# A nanobody interface with a DUF86 domain-containing protein

The starting design was a nanobody that set its CDR2 and CDR3 against helices and a loop of its target, a DUF86 domain-containing protein from Planctomycetota. Every structure and binding outcome described here came from computation, not from experiment.

Target sequence: MSSRSIPSMLHDLIHHAVRIRAVYESSGSQERFLSDGLSKDAVLWNFVVIGEVCVRLGDEFQSRHPDLPWRAVIAQRNLIAHGYDILDWNLLIRVIEHDVPDLIRMASAIAAGYGPPPTP

Starting nanobody: QVQLVESGGGLVQAGGSLRLSCAASGRTFSINIMAWFRQAPGKEREFVAAVYGSGRTSYADSVKGRFTISRDNAKNTVFLQMNSLKPEDTAVYYCAARTDGGWLTLPGNYDYWGQGTQVTVSS

Numbering is sequential along each chain and follows no antibody scheme; residues belong to the nanobody unless marked as the target's.

In CDR3, Trp103 lay in a largely nonpolar pocket of target Phe47, Pro69, Ala72, Val73, Val95 and Asp99. Leu104 and Thr105 hydrogen-bonded to target Asp99, Leu106 covered a neighbouring helical patch, and Asp100 paired with target Arg71. CDR2 reached target Asp67, His98 and Asp102, while framework Glu44 formed a salt bridge with target Arg94. Each mutant was compared with the template, the best design up to that point.

## CDR3 and the target loop

Gly101Tyr with Trp103Asn, both in CDR3, was predicted to impair binding severely. No reliable pose emerged. A small polar asparagine could hardly fill the tryptophan's pocket, and tyrosine may have crowded the target loop, but the two effects could not be separated.

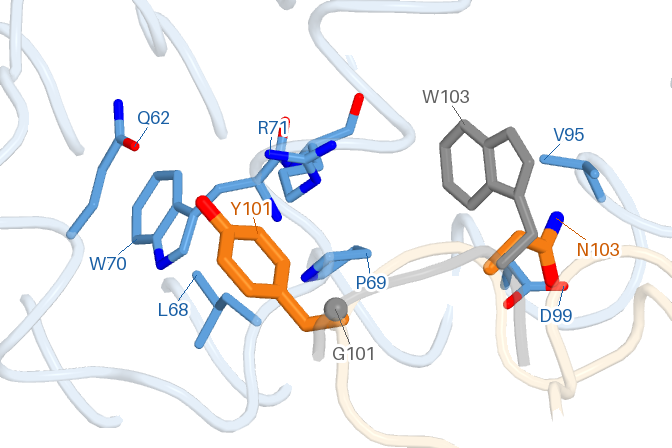
Trp103Asn and Gly101Tyr laid onto the template's pose, with old side chains gray, new ones orange, and target residues, including Pro69, Arg71 and Val95, blue. Throughout, dashed lines are the polar contacts of just the one model drawn; the text goes by what most predictions agree on, which may be fewer bonds.

The CDR3 replacements Asp100Glu and Asn109Leu left predicted binding essentially unchanged. Glu100 only grazed target Arg71, giving up the salt bridge, and Leu109 lost a faint contact with target Ala72. These contacts seemed dispensable here, and the template was retained.

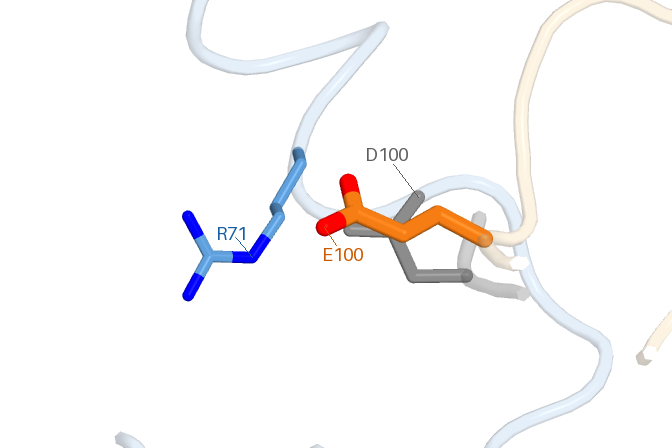
Asp100Glu beside target Arg71.

A mutant combining Tyr59Ser in CDR2 with Gly101Ser was predicted to improve binding and became the template. Whereas glycine had merely brushed the loop, Ser101 hydrogen-bonded to the backbone of target Pro66, Asp67 and Leu68. Position 59 stayed marginal, so the new bonds were the likelier cause, although framework Lys64 now approached the like-charged target Arg105.

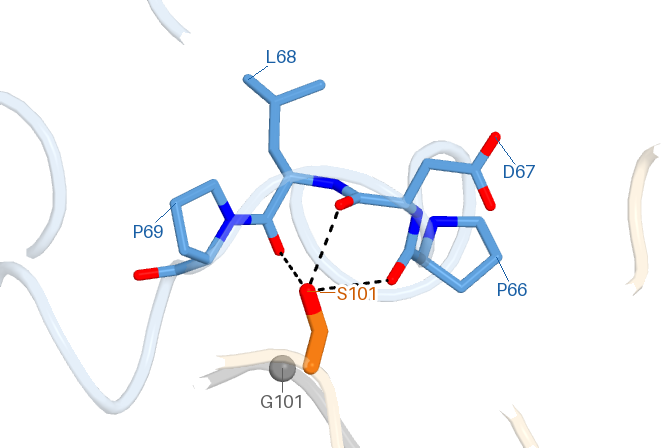
Gly101Ser with target Pro66, Asp67, Leu68 and Pro69.

Pairing Asn32Ala in CDR1 with Thr105His in CDR3 was predicted to impair binding greatly. Ala32 lost light contact with the target loop. His105 preserved threonine's interactions, but Phe47 and Ser58 both disengaged from target His98, suggesting that the larger ring disturbed its surroundings.

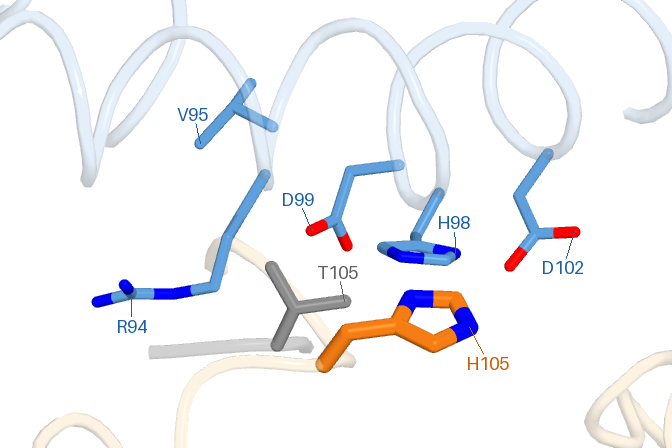
Thr105His near target His98, Asp99 and Asp102.

With Ser54Thr in CDR2 and Ser101Arg, the prediction was for impaired binding. Thr54 kept its hydrogen bond to target Asp67 and added packing. Arg101 traded serine's bonds for contact with target Pro69 and Trp70 and main-chain bonds to target Arg71 and Ala72, perhaps a poorer fit than a short hydroxyl offered.

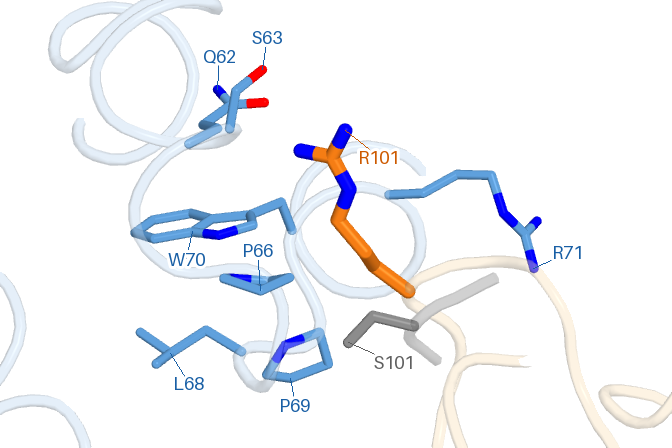
Ser101Arg alongside target Pro69, Trp70 and Arg71.

## CDR2, CDR3 and the helical face

Tyr52Arg in CDR2, together with Thr105Ser, was predicted to impair binding. Arg52 turned a hydrogen bond with target Asp102 into a salt bridge, and Ser105 still bonded to target Asp99. However, Ser58 released target His98 and Trp103 lost target Phe47, so the new charge pair may not have offset a looser fit.

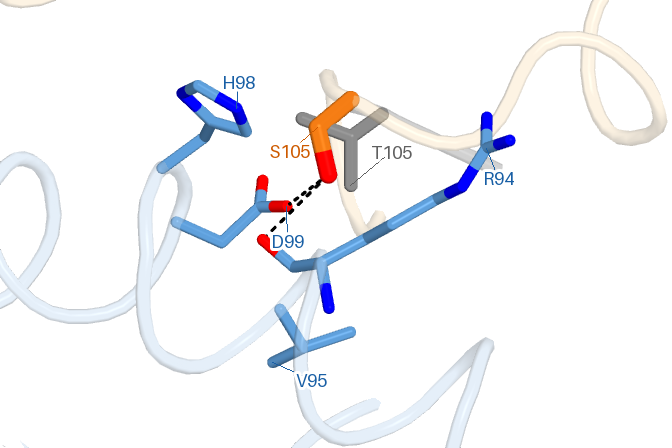
Thr105Ser with target Arg94, His98 and Asp99.

The CDR3 pair Ser101Gly and Pro107Val was predicted to impair binding sharply, and the nanobody could not be placed with confidence. Glycine removed the hydroxyl that held the target loop. Pro107 had scarcely met target Arg94, but its ring may have stiffened CDR3.

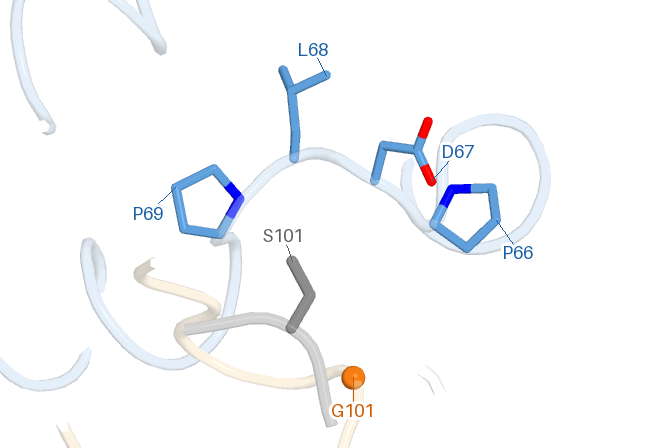
Ser101Gly laid onto the template's pose beside target Pro66 to Pro69.

Introducing Arg56Ser in CDR2 and Leu106Tyr in CDR3 was predicted to impair binding. The short serine no longer reached target Met106, although Tyr52 took up contact there. Tyr106 retained target Leu91 and Val95 but lost target Arg94, so reduced packing at either site could have been responsible.

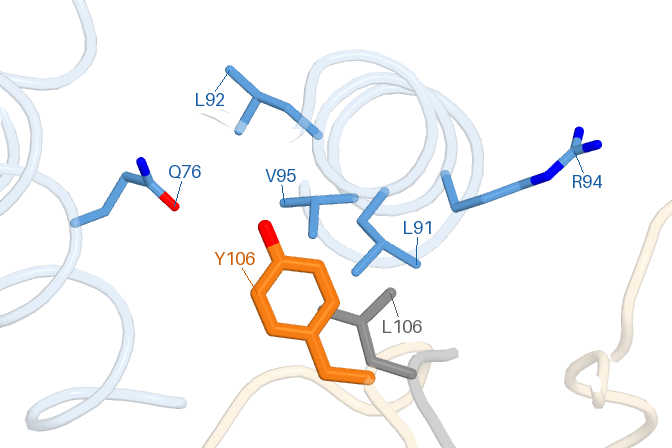
Leu106Tyr near target Leu91, Arg94 and Val95.

For Arg56Tyr with the CDR3 replacement Gly102His, a large impairment of binding was predicted. The mutant had no dependable pose. Arg56 had rested on target Met106, while Gly102 had skirted target Pro69, Ala72 and Asp99, where there may have been little room for histidine.

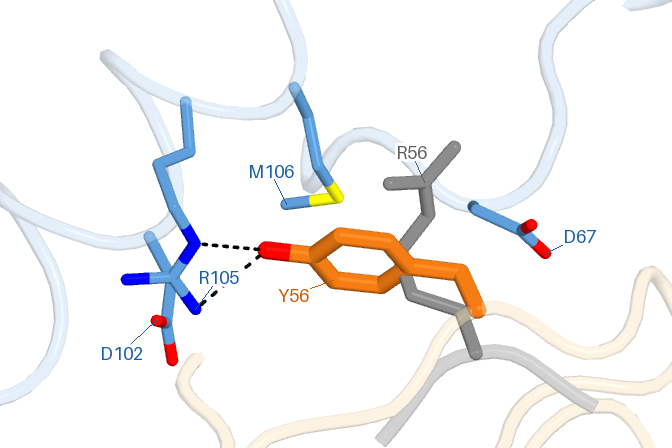
Arg56Tyr with target Asp67, Asp102, Arg105 and Met106.

Ser58Glu in CDR2, combined with Thr105His, was predicted to impair binding markedly. Serine's hydrogen bonds to target His98 and Asp102 gave way to a salt bridge with target Arg105, which put the carboxylate near the like-charged target Asp102. His105 again kept threonine's contacts, and Phe47 again left target His98, hinting that the histidine caused that shift.

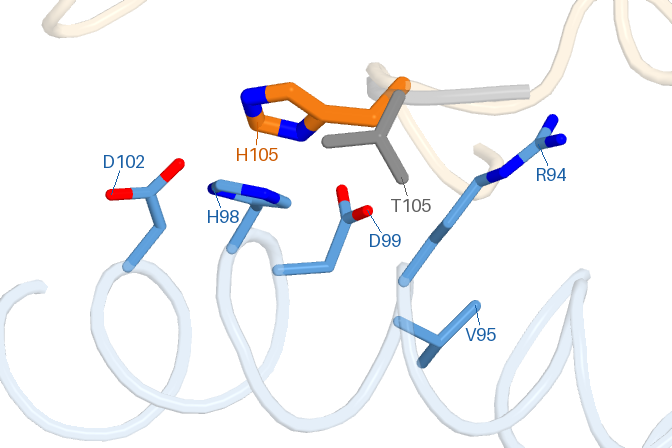
Thr105His among target Arg94, Val95, His98 and Asp99.

Together, Arg56Tyr and Ser101Leu were predicted to impair binding heavily. Without a trustworthy pose, the cause remained uncertain. Leucine's side chain could not reproduce serine's bonds to the target loop, but both mutants carrying Tyr56 had lacked a pose, so either replacement was suspect.

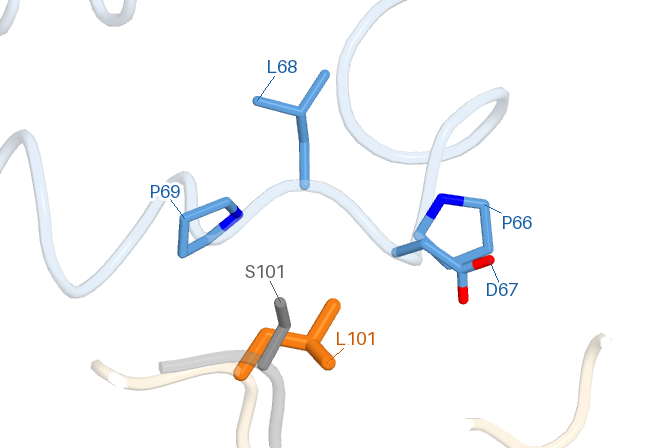
Ser101Leu with target Pro66, Asp67, Leu68 and Pro69.

The adjacent replacements Thr105Gly and Leu106Ile were predicted to impair binding substantially. Gly105 kept only the main-chain bond to target Asp99, losing the hydroxyl's bond and the packing against target His98 and Asp99. Ile106, branched nearer the backbone than leucine, missed target Arg94. Side-chain shape apparently mattered along this helix.

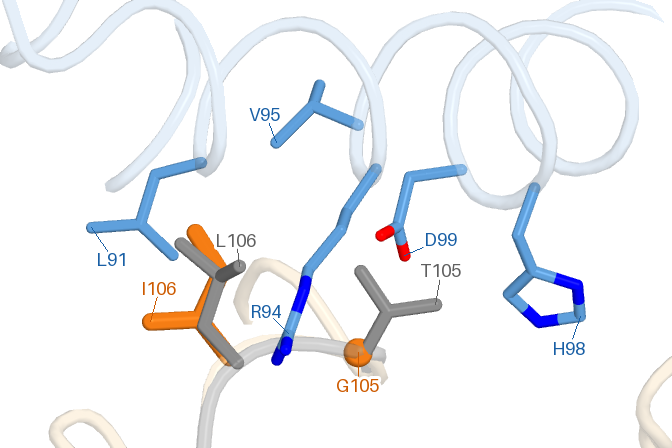
Thr105Gly and Leu106Ile facing target Leu91, Arg94, Val95, His98 and Asp99.

A mutant bearing Tyr52Asn and Trp103Phe was predicted to have severely impaired binding, and no convincing pose was found. Phenylalanine, though aromatic, probably underfilled the tryptophan's pocket. Asparagine may also have been too short to span target Asp67 and Asp102 as tyrosine had.

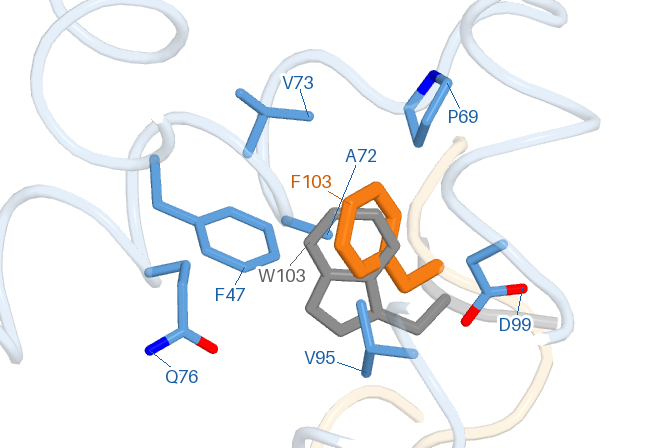
Trp103Phe with target Phe47, Pro69, Ala72, Val73 and Val95.

## The polar rim

The reversion Ser59Tyr, made with Asp100Glu, was predicted to improve binding, and both entered the template. Glu100 maintained the salt bridge to target Arg71, while Tyr59 lost a glancing contact with target His98. These contacts did not explain the gain, and Glu100 had earlier appeared in a neutral mutant.

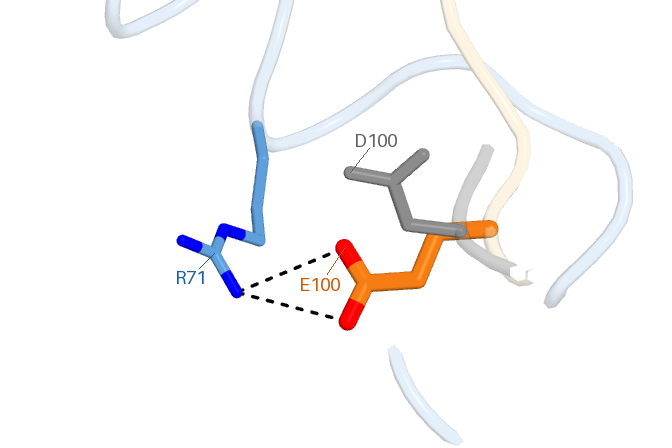
Asp100Glu opposite target Arg71.

Asn32Leu in CDR1 and Gly53Arg in CDR2 were predicted to impair binding greatly. Leu32 lost asparagine's light contact with target Pro66 and Asp67, which Arg53 now grazed. The template's salt bridge between Arg56 and target Asp67 also disappeared, suggesting a disturbed polar network.

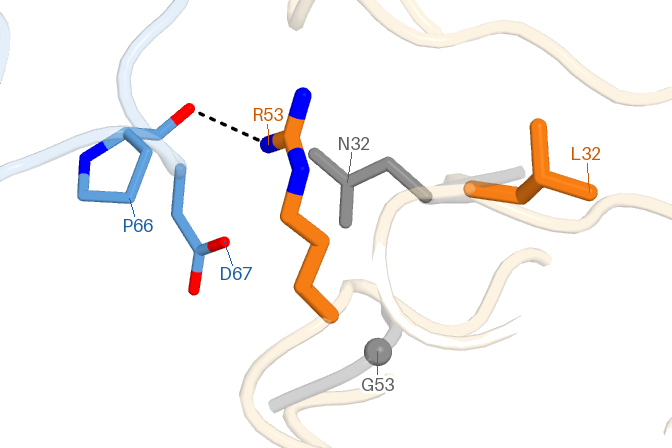
Gly53Arg and Asn32Leu near target Pro66 and Asp67.

In CDR3, Ser101Gly with Gly108Asp was predicted to impair binding strongly. Gly101 lost the bond to the backbone of target Asp67, Arg56 lost its salt bridge to that residue, and Ser58 released target Asp102. Position 108 made no lasting contact either way, so the missing serine was the simpler explanation.

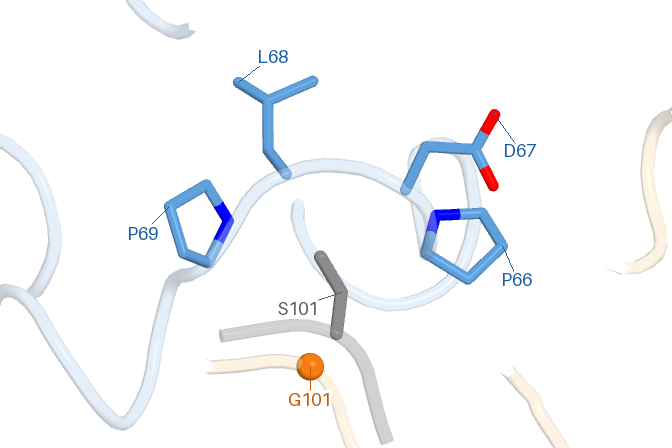
Ser101Gly beside target Pro66 to Pro69.

Combining Gly53Arg with Arg98Met, at the base of CDR3, was predicted to improve binding, and both were kept. Neither position touched the target steadily before or after, so the effect was presumably indirect. Asn32 gained a bond to the backbone of target Pro66, Thr105 gained a main-chain bond to target Arg94, and Lys64 no longer approached target Arg105. Arg53 was therefore tolerated, casting suspicion on Asn32Leu in the earlier pairing.

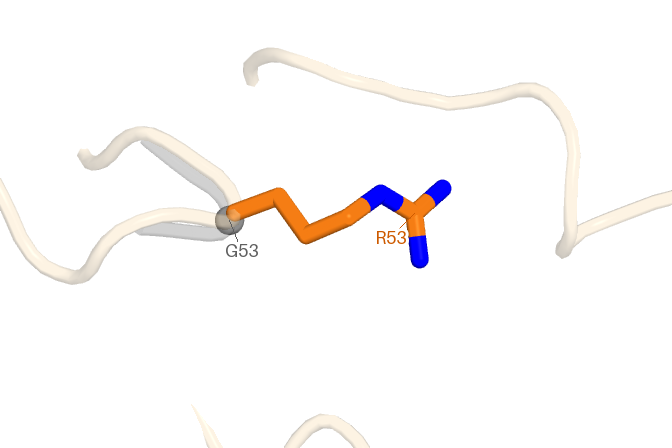
Gly53Arg, with no target residue near enough to be drawn.

## The interface as a whole

This last mutant was the best design, predicted to bind far better than the start and modelled with a confident interface. It carried Gly53Arg, Arg98Met, Asp100Glu and Gly101Ser.

Final nanobody: QVQLVESGGGLVQAGGSLRLSCAASGRTFSINIMAWFRQAPGKEREFVAAVYRSGRTSYADSVKGRFTISRDNAKNTVFLQMNSLKPEDTAVYYCAAMTESGWLTLPGNYDYWGQGTQVTVSS

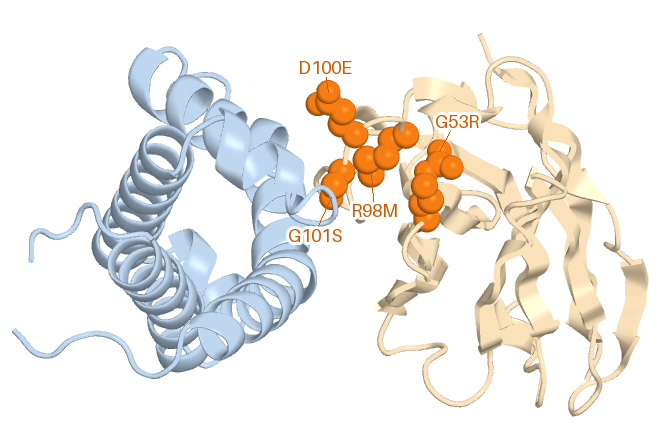
The final complex, with the target pale blue, the nanobody pale orange and side chains that differ from the start as orange spheres.

The predictions favored a CDR3 with tryptophan at 103 for the nonpolar pocket, threonine at 105 for target His98 and Asp99, and leucine at 106 across target Leu91, Arg94 and Val95. They also favored a small hydrogen-bond donor, serine, at 101 against the target loop, and an acid at 100 facing target Arg71. Around this core, the best design retained polar contacts through Asn32, Glu44, Ser54, Arg56 and Ser58, and aromatic packing through Phe47 and Tyr52.

Because replacements came in pairs, individual preferences remained inferences. On that basis, the predictions argued against bulk at 101, 102 or 105, glycine at 101 or 105, a smaller residue at 103, and an acid at 58 beside target Asp102.